Interviewer: The target is a Streptomyces RelE/ParE family toxin from a type II toxin-antitoxin system: MYELRYDPIIETVWDSLPDQARDRFDRAILAACEDPFGTTEPYGIDDGITRTLVLPETAAVLLVSHAPRKILRILQITHLG

The starting antibody Fv, with heavy (HC) and light (LC) chains each numbered sequentially, is: VH: QVQLVQSGAEVKKPGASVKVSCKASGYLIDFLYSHWVRQAPGQGLEWMGRIRLSGKLIKYAPRLQDRVTMTRDTSTSTVYMELSSLRSEDTAVYYCAREEYENGKPYLVWGQGTTVTVSS VL: DVVMTQSPLSLPVTLGQPASISCKSSQSVVNSDGNNYLNWFQQRPGQSPRRLIYKASNRESGVPDRFSGSGSGTDFTLKISRVEAEDVGVYYCMQYLNGILTFGQGTRLEIK

Modelled complex:
């Protein structure tokens, strides 16, 4: 399972999501931490590390690292409404 | 596997406050919730509220919101529940419970419980 | 306020026989994602509660397959296909829609 990382500004956006959108996002992030490549799409050109996660009410840009540890970093969260 | 260890039993007088701690061991998924649930002698379970280690998301049971405060210390993976203006009706076992996730499946881990006795 | 009502409140069962516990919610527990936000818990004597079932029908990790949950909307059932001595305890349903948790009164399961 990948370890999740994100900056305080991402935490603030995450906290501001409506309850239903946040609950769905929480579940999607859990799945991405277990299988980032099976549960996300490439963000633009497939560089093997930058992913996008798109849900009905949110979108996120993620960064995947493999070494020295498996880390999934949230770079951006967008509330689509 | 995550384990939760709660602080020890407390005896309090009416009108006092109690603060119960719940320390987690192991790697924690910091956006999952920790809950506080209490059980009076011979009674059922009563949810008190939830808090997560990341962010500022706290929700209290409406019946208790004026008296309960939940806090966290992310550096020690510890959550706290403080109940003020204690009454005899607050005599209960206080549990922390934490949402966890492994191999595509959510699960719930419970602390051992903390007995709080409020005696006149 | 949501009220969760369990029946029966006391359930004596012969060892090896099935058991069934009903839970009724005063309001629908279906979330906008289509899932039933309904859990079942077991509390063995002298122990902390343990979640058995989440989202009405999914067994939690480590729960024997003799436990199953069913139902939707407002009516839910926990079944134990063959009761074992270790199943003695109190069983609670709980709804968690909108981040507020409400427990039923509990059903005390005993071996006859």
């Amino acid at each position: 399972m990948y370890e999740l990382r994100y900056d305080p500004i991402i935490e603030t956006v995450w906290d501001s999501l409506p309850d239903q959108a946040r609950d769905r996002f929480d579940r999607a992030i859990l799945a991405a931490c277990e299988d980032p490549f099976g549960t996300t799409e490439p963000y633009g050109i497939d560089d093997g590390i930058t992913r996008t996660l798109v849900l009905p009410e949110t979108a996120a840009v993620l960064l995947v690292s493999h070494a020295p540890r498996k880390i999934l970093r949230i770079l951006q969260i967008t509330h689509l409404g | 596997q995550v384990q939760l260890v709660q602080s020890g039993a407390e005896v309090k007088k009416p009108g006092a406050s109690v603060k119960v701690s719940c320390k987690a061991s192991g790697y924690l998924i910091d956006f999952l919730y920790s809950h506080w649930v209490r059980q009076a002698p011979g009674q059922g379970l009563e949810w008190m509220g939830r808090i997560r280690l990341s962010g500022k998301l706290i929700k209290y049971a409406p019946r208790l919101q004026d008296r309960v405060t939940m806090t966290r210390d992310t550096s020690t993976s510890t959550v706290y529940m403080e109940l003020s203006s204690l009454r005899s009706e607050d005599t209960a076992v206080y549990y922390c419970a934490r949402e966890e996730y492994e191999n595509g499946k959510p699960y719930l881990v419970w602390g051992q419980g903390t007995t709080v006795t409020v005696s006149s | 306020d949501v009220v969760m009502t369990q029946s029966p409140l006391s359930l004596p069962v012969t060892l090896g026989q099935p058991a069934s516990i009903s839970c009724k919610s005063s309001q629908s527990v279906v979330n906008s994602d289509g899932n039933n936000y309904l859990n079942w818990f077991q509390q063995r004597p002298g122990q902390s509660p343990r979640r058995l079932i989440y989202k009405a029908s999914n067994r939690e990790s480590g729960v024997p397959d003799r436990f199953s949950g069913s139902g939707s909307g407002t009516d839910f059932t926990l079944k134990i296909s063959r009761v074992e001595a270790e199943d003695v305890g109190v069983y609670y349903c709980m709804q968690y829609l909108n981040g507020i948790l409400t427990f039923g009164q509990g059903t005390r399961l005993e071996i006859k």

Designer: Every structure and binding outcome here is a computed prediction, with no measurement behind it.

Interviewer: Does changing HC tyrosine 101 to glutamate damage binding?

Designer: It does; predicted binding suffers, and the starting design remains our reference. In CDR-H3, Tyr101 rests against target Met1, Leu30 and Glu34. The glutamate design has no reliable pose, but it plausibly gives up that packing while bringing a negative charge toward Glu34.

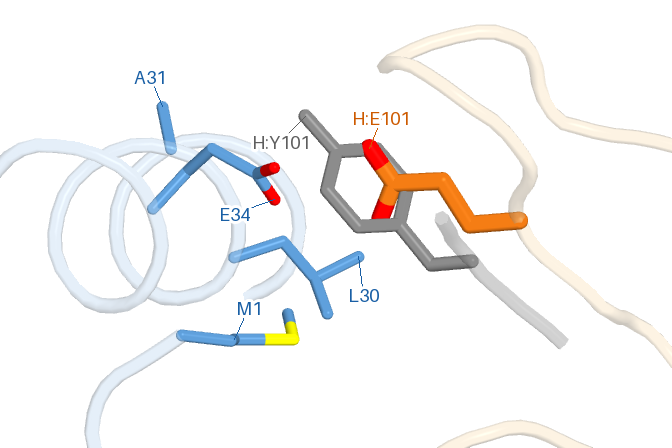
HC tyrosine 101 (gray) to glutamate (orange), with target Met1, Leu30, Ala31 and Glu34 in blue. These views use one predicted model apiece and draw its polar contacts as dashes; the text goes by what most predictions agree on, which may be fewer bonds.

Interviewer: Compared with the reference, does HC leucine 57 to tryptophan improve binding?

Designer: No, predicted binding declines sharply. This CDR-H2 leucine lies against target Asp15 and Arg22. The tryptophan design cannot be placed with confidence, so I can only infer that the large, rigid ring fits poorly there.

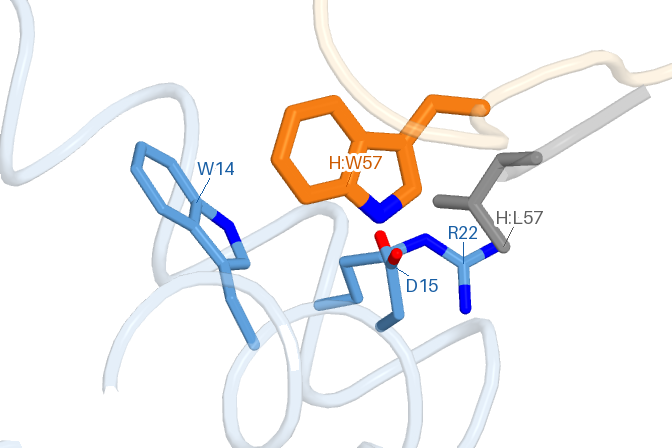
HC leucine 57 to tryptophan, with target Trp14, Asp15 and Arg22.

Interviewer: Predict the consequence of HC serine 54 to methionine for target engagement.

Designer: Stronger engagement is expected, and this design becomes the reference. In CDR-H2, serine hydrogen-bonds to target Tyr6, whereas methionine packs across Tyr6, Glu11 and Trp14. Covering those aromatic residues with a flexible, nonpolar side chain seems worth more than the hydrogen bond.

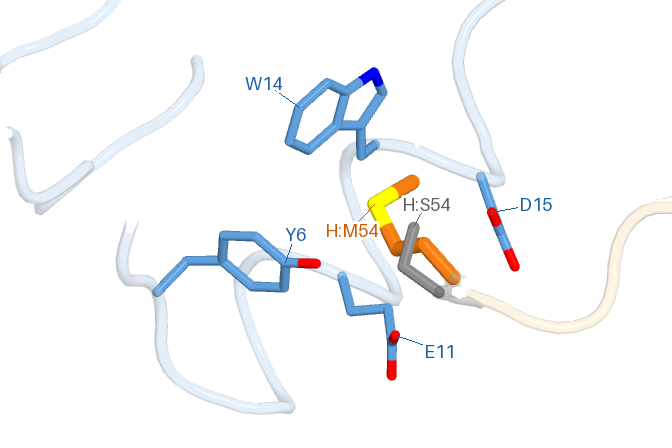
HC serine 54 to methionine, with target Tyr6, Glu11, Trp14 and Asp15.

Interviewer: Should I prioritize HC asparagine 103 to threonine when choosing binders to make?

Designer: There's no particular reason to; predicted binding is about the same, so the reference keeps asparagine. Both residues make a backbone hydrogen bond from CDR-H3 to target Glu34, and such a bond can survive a change of side chain.

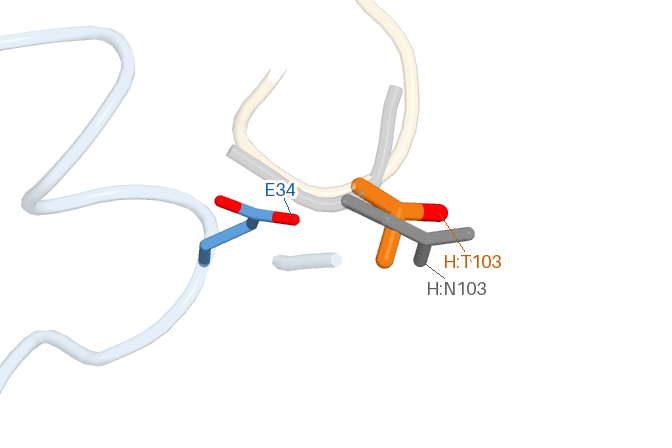
HC asparagine 103 to threonine, with target Glu34.

Interviewer: I'm thinking about HC asparagine 103 to leucine. Is it worth it?

Designer: Not for binding; no real change is expected, and asparagine stays. The backbone bond to target Glu34 persists even with a nonpolar residue, which suggests that the main chain's position matters more here than side-chain chemistry.

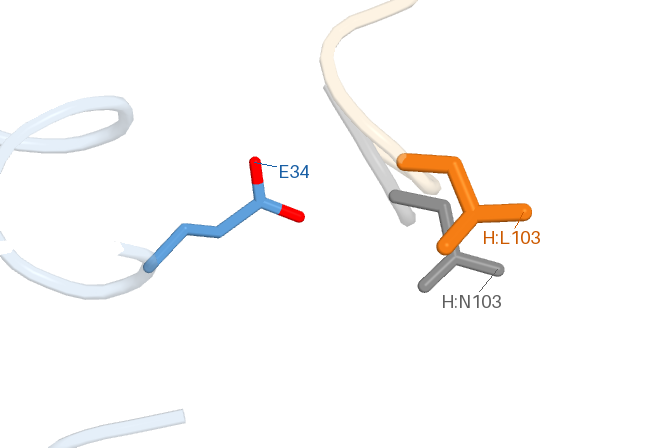
HC asparagine 103 to leucine, with target Glu34.

Interviewer: Is binding gained or reduced with HC glycine 55 to lysine?

Designer: Greatly reduced, in the prediction. Glycine's backbone hydrogen bond to target Glu11 gives way to lysine packing against Asp15. Neighbouring HC Lys56 loses its backbone bond to Asp15, and CDR-H1 loses packing with target Met1 and Ile29. New links from HC Tyr33 to target Arg22 and HC Arg50 to target Asp19 don't compensate. CDR-H2 probably needs glycine's small size or flexibility to lie close to the helix.

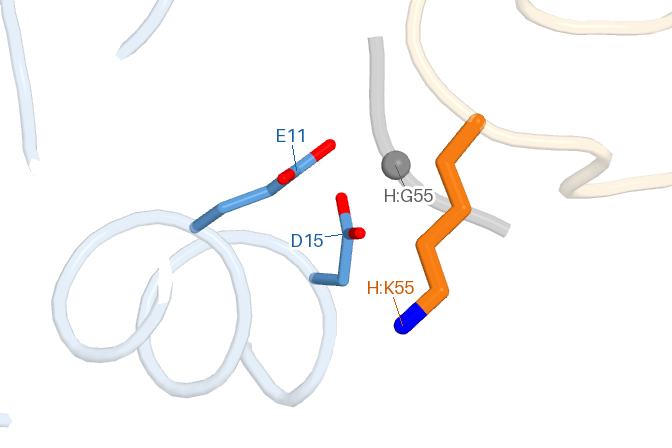
HC glycine 55 to lysine, with target Glu11 and Asp15.

Interviewer: Assess whether HC serine 34 to glutamine damages binding.

Designer: It doesn't; modelled binding is stable, and the reference stands. Neither residue at this CDR-H1 position touches the target consistently. Elsewhere, LC Lys55 no longer sits close to the similarly charged target Arg27, with no evident benefit.

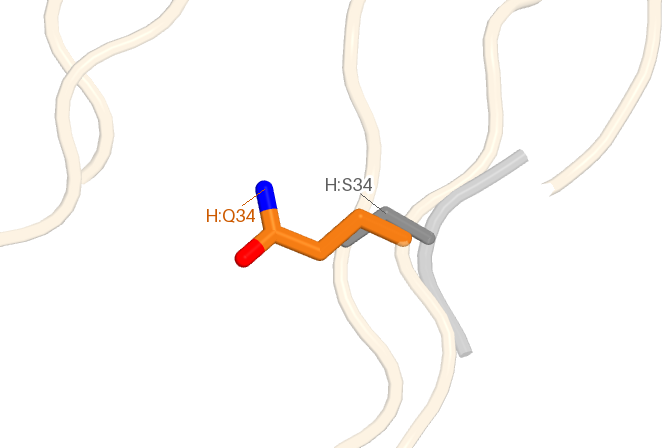
HC serine 34 to glutamine, with no target residue near enough to draw.

Interviewer: Does the design with HC leucine 32 to isoleucine bind better than the reference?

Designer: No, predicted binding is on a par, so leucine stays. Isoleucine loses this CDR-H1 position's packing against target Leu30, and HC Ile29 also loses touch with Leu30. Target Glu34 loses its packing with HC Tyr101 and its backbone bond with HC Asn103. The contacts don't explain why this costs so little.

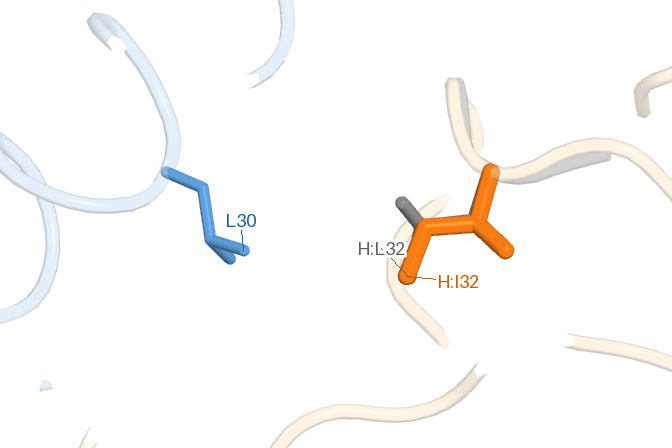
HC leucine 32 to isoleucine, with target Leu30.

Interviewer: What do you predict for engagement with HC aspartate 30 to tyrosine?

Designer: Weaker engagement is predicted. The CDR-H1 aspartate hydrogen-bonds to target Tyr6, while tyrosine only grazes it, and HC Leu32 comes away from target Leu30. A short hydrogen-bond acceptor appears to suit this spot better than a bulky ring.

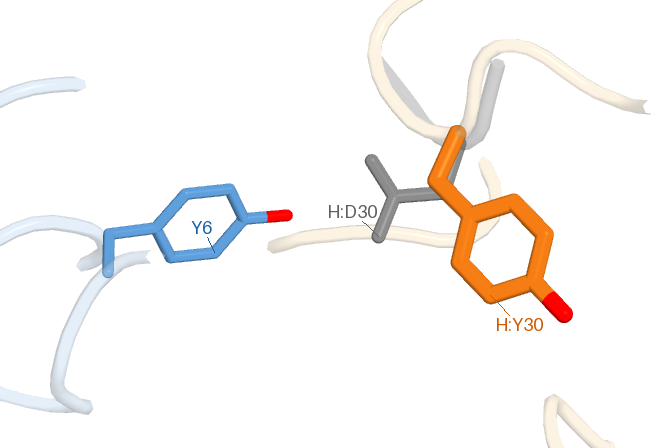
HC aspartate 30 to tyrosine, with target Tyr6.

Interviewer: Should LC tyrosine 96 to aspartate be a priority?

Designer: Yes; computed binding rises, and LC Asp96 joins HC Met54 in the reference. Neither tyrosine nor aspartate at this CDR-L3 position makes a lasting target contact. Elsewhere, LC Asp33 comes near the like charge of target Asp23, and HC Arg52 loses its salt bridge to target Asp15. Both changes look unfavorable, so the contacts leave the gain unexplained.

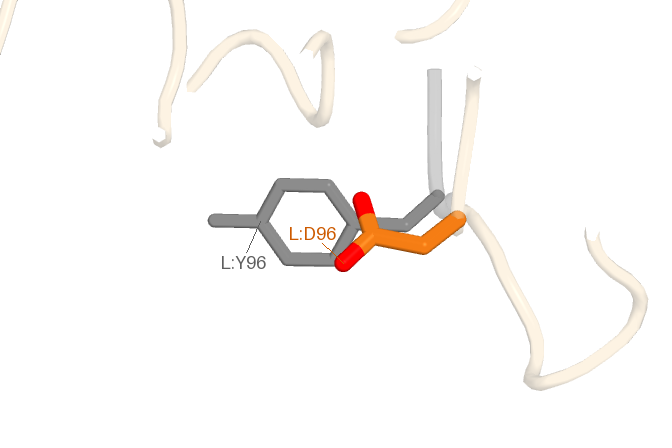
LC tyrosine 96 to aspartate, with no target residue near enough to draw.

Interviewer: Is LC serine 32 to leucine worth making?

Designer: Probably, yes. A gain in binding is predicted, and this becomes the reference. In CDR-L1, serine hydrogen-bonds to target Gln20 through both side chain and backbone. Leucine keeps the backbone bond, adds another to target Arg24 and packs against Gln20. The salt bridge from HC Arg52 to target Asp15 also returns. Leucine may seat the loop better by lying along the carbon portion of the glutamine.

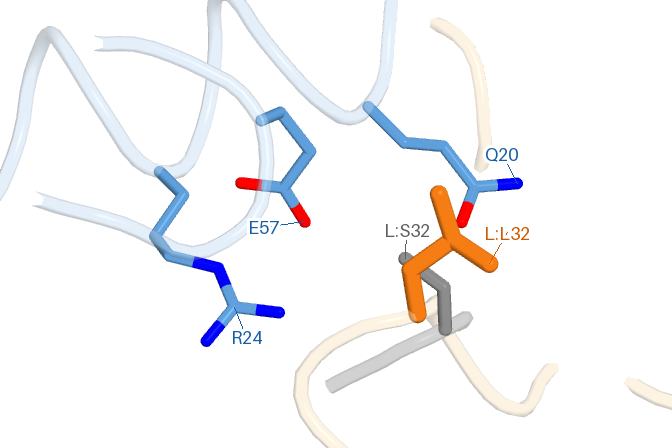
LC serine 32 to leucine, with target Gln20, Arg24 and Glu57.

Interviewer: With LC asparagine 31 to threonine, is binding gained or reduced?

Designer: Predicted binding is reduced. Asparagine both touches and hydrogen-bonds to target Gln20, while threonine retains only the packing. Next door in CDR-L1, Leu32 loses its own hold on Gln20. LC Asp33 is no longer near target Asp23, but any relief from repulsion falls short. The asparagine amide likely helps position this whole stretch.

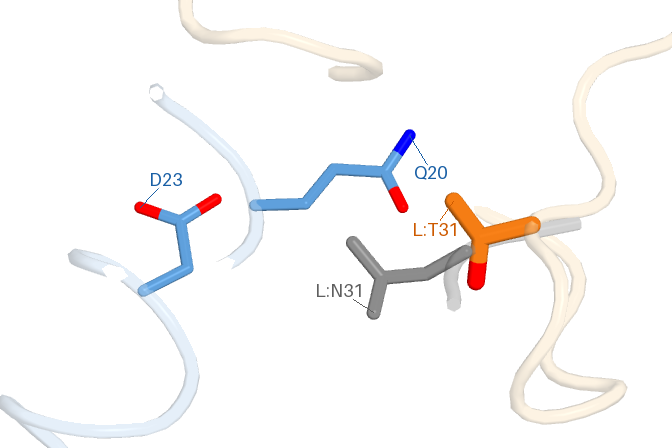
LC asparagine 31 to threonine, with target Gln20 and Asp23.

Interviewer: Would HC leucine 32 to glutamate damage binding?

Designer: It would; modelled binding suffers badly. Packing against target Leu30 is exchanged for a salt bridge to target Arg27, while HC Tyr101 and Asn103 lose their contacts with target Glu34. Isoleucine sheds similar contacts with little effect, so I suspect the charge itself. Stripping water from a carboxylate beside a nonpolar patch can cost more than a salt bridge repays.

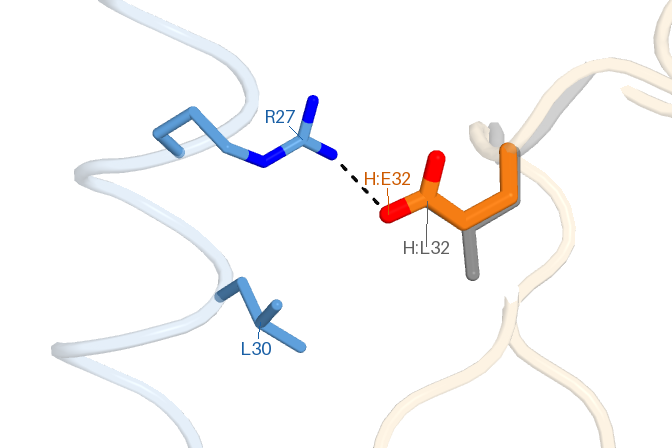
HC leucine 32 to glutamate, with target Arg27 and Leu30.

Interviewer: Against the reference, does LC leucine 32 to tyrosine improve binding?

Designer: No, computed binding declines. Tyrosine packs against target Gln20 and Arg24 and hydrogen-bonds to Asp23 and the Arg24 backbone, but lacks leucine's backbone bond to Gln20. Farther off, HC Ile29 and Leu32 leave target Leu30, and HC Arg52 loses target Asp15. Accommodating the ring may shift the binder at the HC's expense.

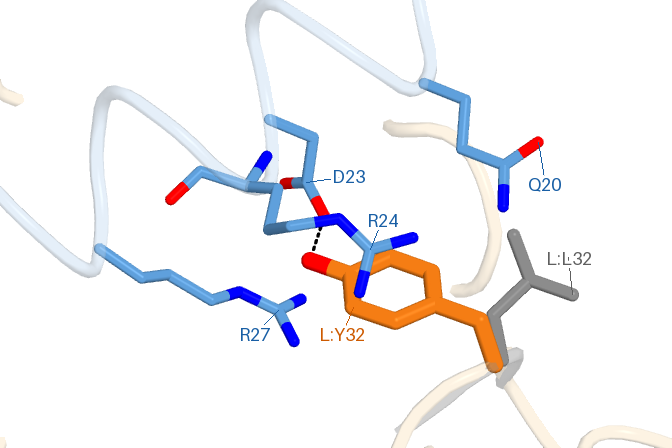
LC leucine 32 to tyrosine, with the old binder overlaid on the new pose beside target Gln20, Asp23, Arg24 and Arg27.

Interviewer: Predict what HC phenylalanine 31 to glycine does to engagement.

Designer: Much weaker engagement is expected. From CDR-H1, the ring nestles among target Leu4, Trp14, Asp26, Ile29 and Leu30, a mostly hydrophobic site where strand and helices meet. The glycine design yields no trustworthy pose, consistent with the removal of a central anchor.

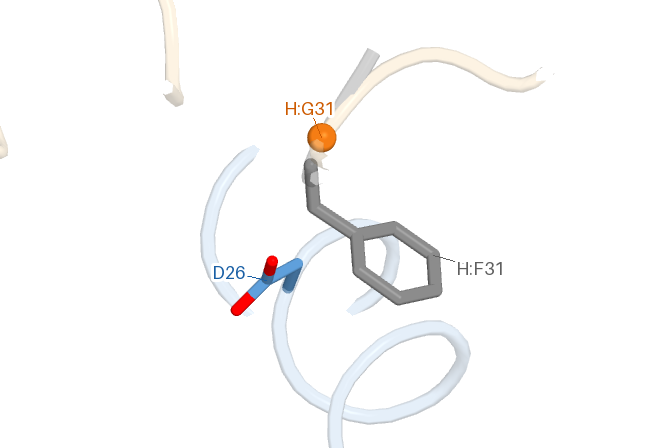
HC phenylalanine 31 to glycine, with the old binder overlaid on the new pose beside target Asp26.

Interviewer: Should I prioritize taking HC methionine 54 to serine, its starting residue?

Designer: No; predicted binding falls steeply. Methionine covers target Tyr6, Glu11 and Trp14, whereas serine merely brushes Tyr6 and Glu11, without the hydrogen bond it makes in the starting design. HC Leu32 also loses target Leu30, and HC Tyr101 its hydrogen bond to target Glu34. This supports the idea that the patch rewards nonpolar reach.

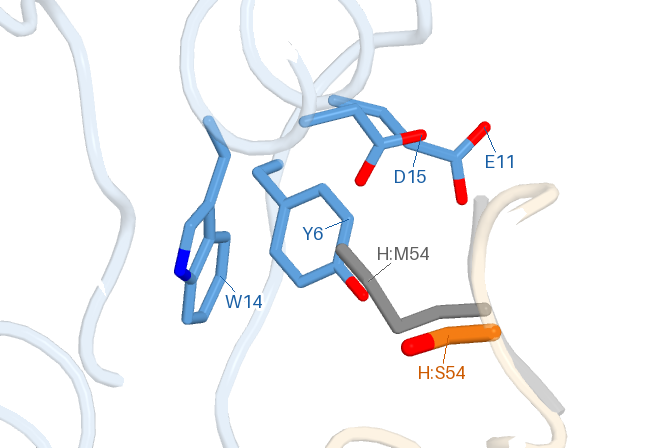
HC methionine 54 to serine, with target Tyr6, Glu11, Trp14 and Asp15.

Interviewer: How about HC leucine 57 to glutamate? Is that worthwhile?

Designer: Probably not; binding is predicted to fall. Glutamate still packs against target Arg22 and adds a salt bridge to it, with a backbone bond replacing the packing at Asp15, but it sits near negatively charged target Asp19. HC Arg52 loses target Asp15 and LC Asn31 loses target Gln20, though HC Arg50 gains a bridge to target Asp23 and LC Tyr37 packs against target Arg27. Taken with tryptophan, this suggests that a medium-sized, neutral residue best suits these mixed charges.

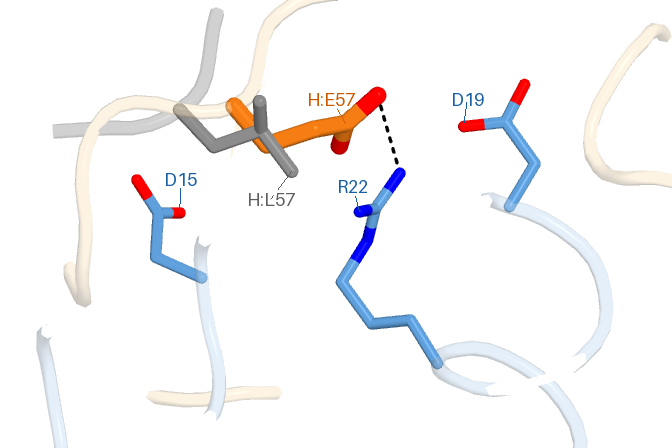
HC leucine 57 to glutamate, with target Asp15, Asp19 and Arg22.

Interviewer: Is binding gained or reduced with LC lysine 55 to alanine?

Designer: Neither; it's essentially unchanged in the prediction, so lysine stays. Alanine removes a CDR-L2 positive charge near target Arg27 and makes no regular contact itself, while LC Asn31 loses its hydrogen bond to target Gln20. The repulsion may be mild, or the effects may cancel.

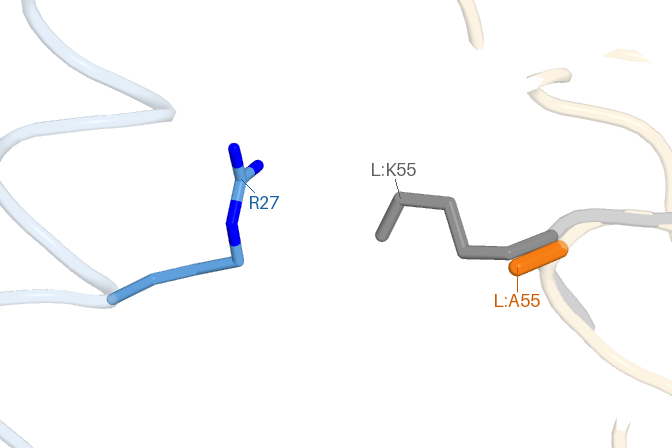
LC lysine 55 to alanine, with target Arg27.

Interviewer: Which design ranks best overall?

Designer: The one combining HC serine 54 to methionine, LC tyrosine 96 to aspartate and LC serine 32 to leucine. It is predicted to bind far better than the start, with a confidently modelled interface.

Its sequence is: VH: QVQLVQSGAEVKKPGASVKVSCKASGYLIDFLYSHWVRQAPGQGLEWMGRIRLMGKLIKYAPRLQDRVTMTRDTSTSTVYMELSSLRSEDTAVYYCAREEYENGKPYLVWGQGTTVTVSS VL: DVVMTQSPLSLPVTLGQPASISCKSSQSVVNLDGNNYLNWFQQRPGQSPRRLIYKASNRESGVPDRFSGSGSGTDFTLKISRVEAEDVGVYYCMQDLNGILTFGQGTRLEIK

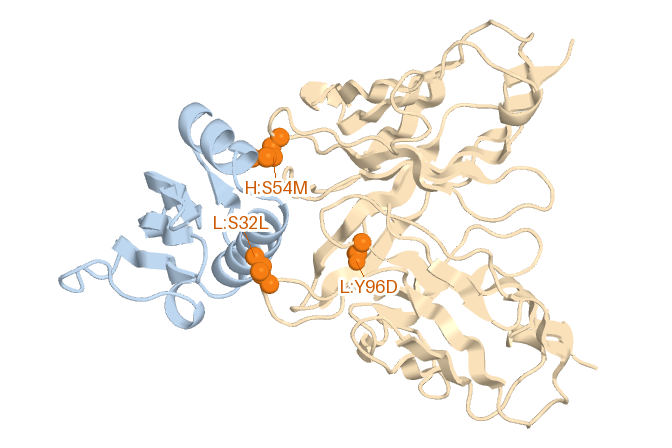
The whole final complex, with the target pale blue, the binder pale orange and side chains that differ from the start as orange spheres.

Interviewer: What does this target want from a binder?

Designer: The predictions favor nonpolar packing from the HC: aromatic Phe31 among target Leu4, Trp14, Ile29 and Leu30, long, flexible Met54 over target Tyr6 and Trp14, and the Tyr101 ring against target Met1, Leu30 and Glu34. Medium-sized aliphatic residues fare best at HC 57 and LC 32, both leucine, and at HC 32, where leucine or isoleucine serves.

Around these, they favor well-placed hydrogen bonds: HC Asp30 to target Tyr6, the HC Gly55 backbone to target Glu11, and LC Asn31 to target Gln20. They also prefer aspartate to tyrosine at LC 96, for unclear reasons. Modelled salt bridges join HC Arg52 to target Asp15 and Asp26, HC Lys59 to target Asp19, and LC Asp33 to target Arg27, though no substitution tests them directly. HC 34, HC 103 and LC 55 tolerate the replacements tried.

The predictions argue against stripping down HC 31 or 54, putting lysine at HC 55, or placing large rings at HC 30, HC 57 or LC 32. They also disfavor glutamate at HC 32, 57 and 101, even where it gains a salt bridge.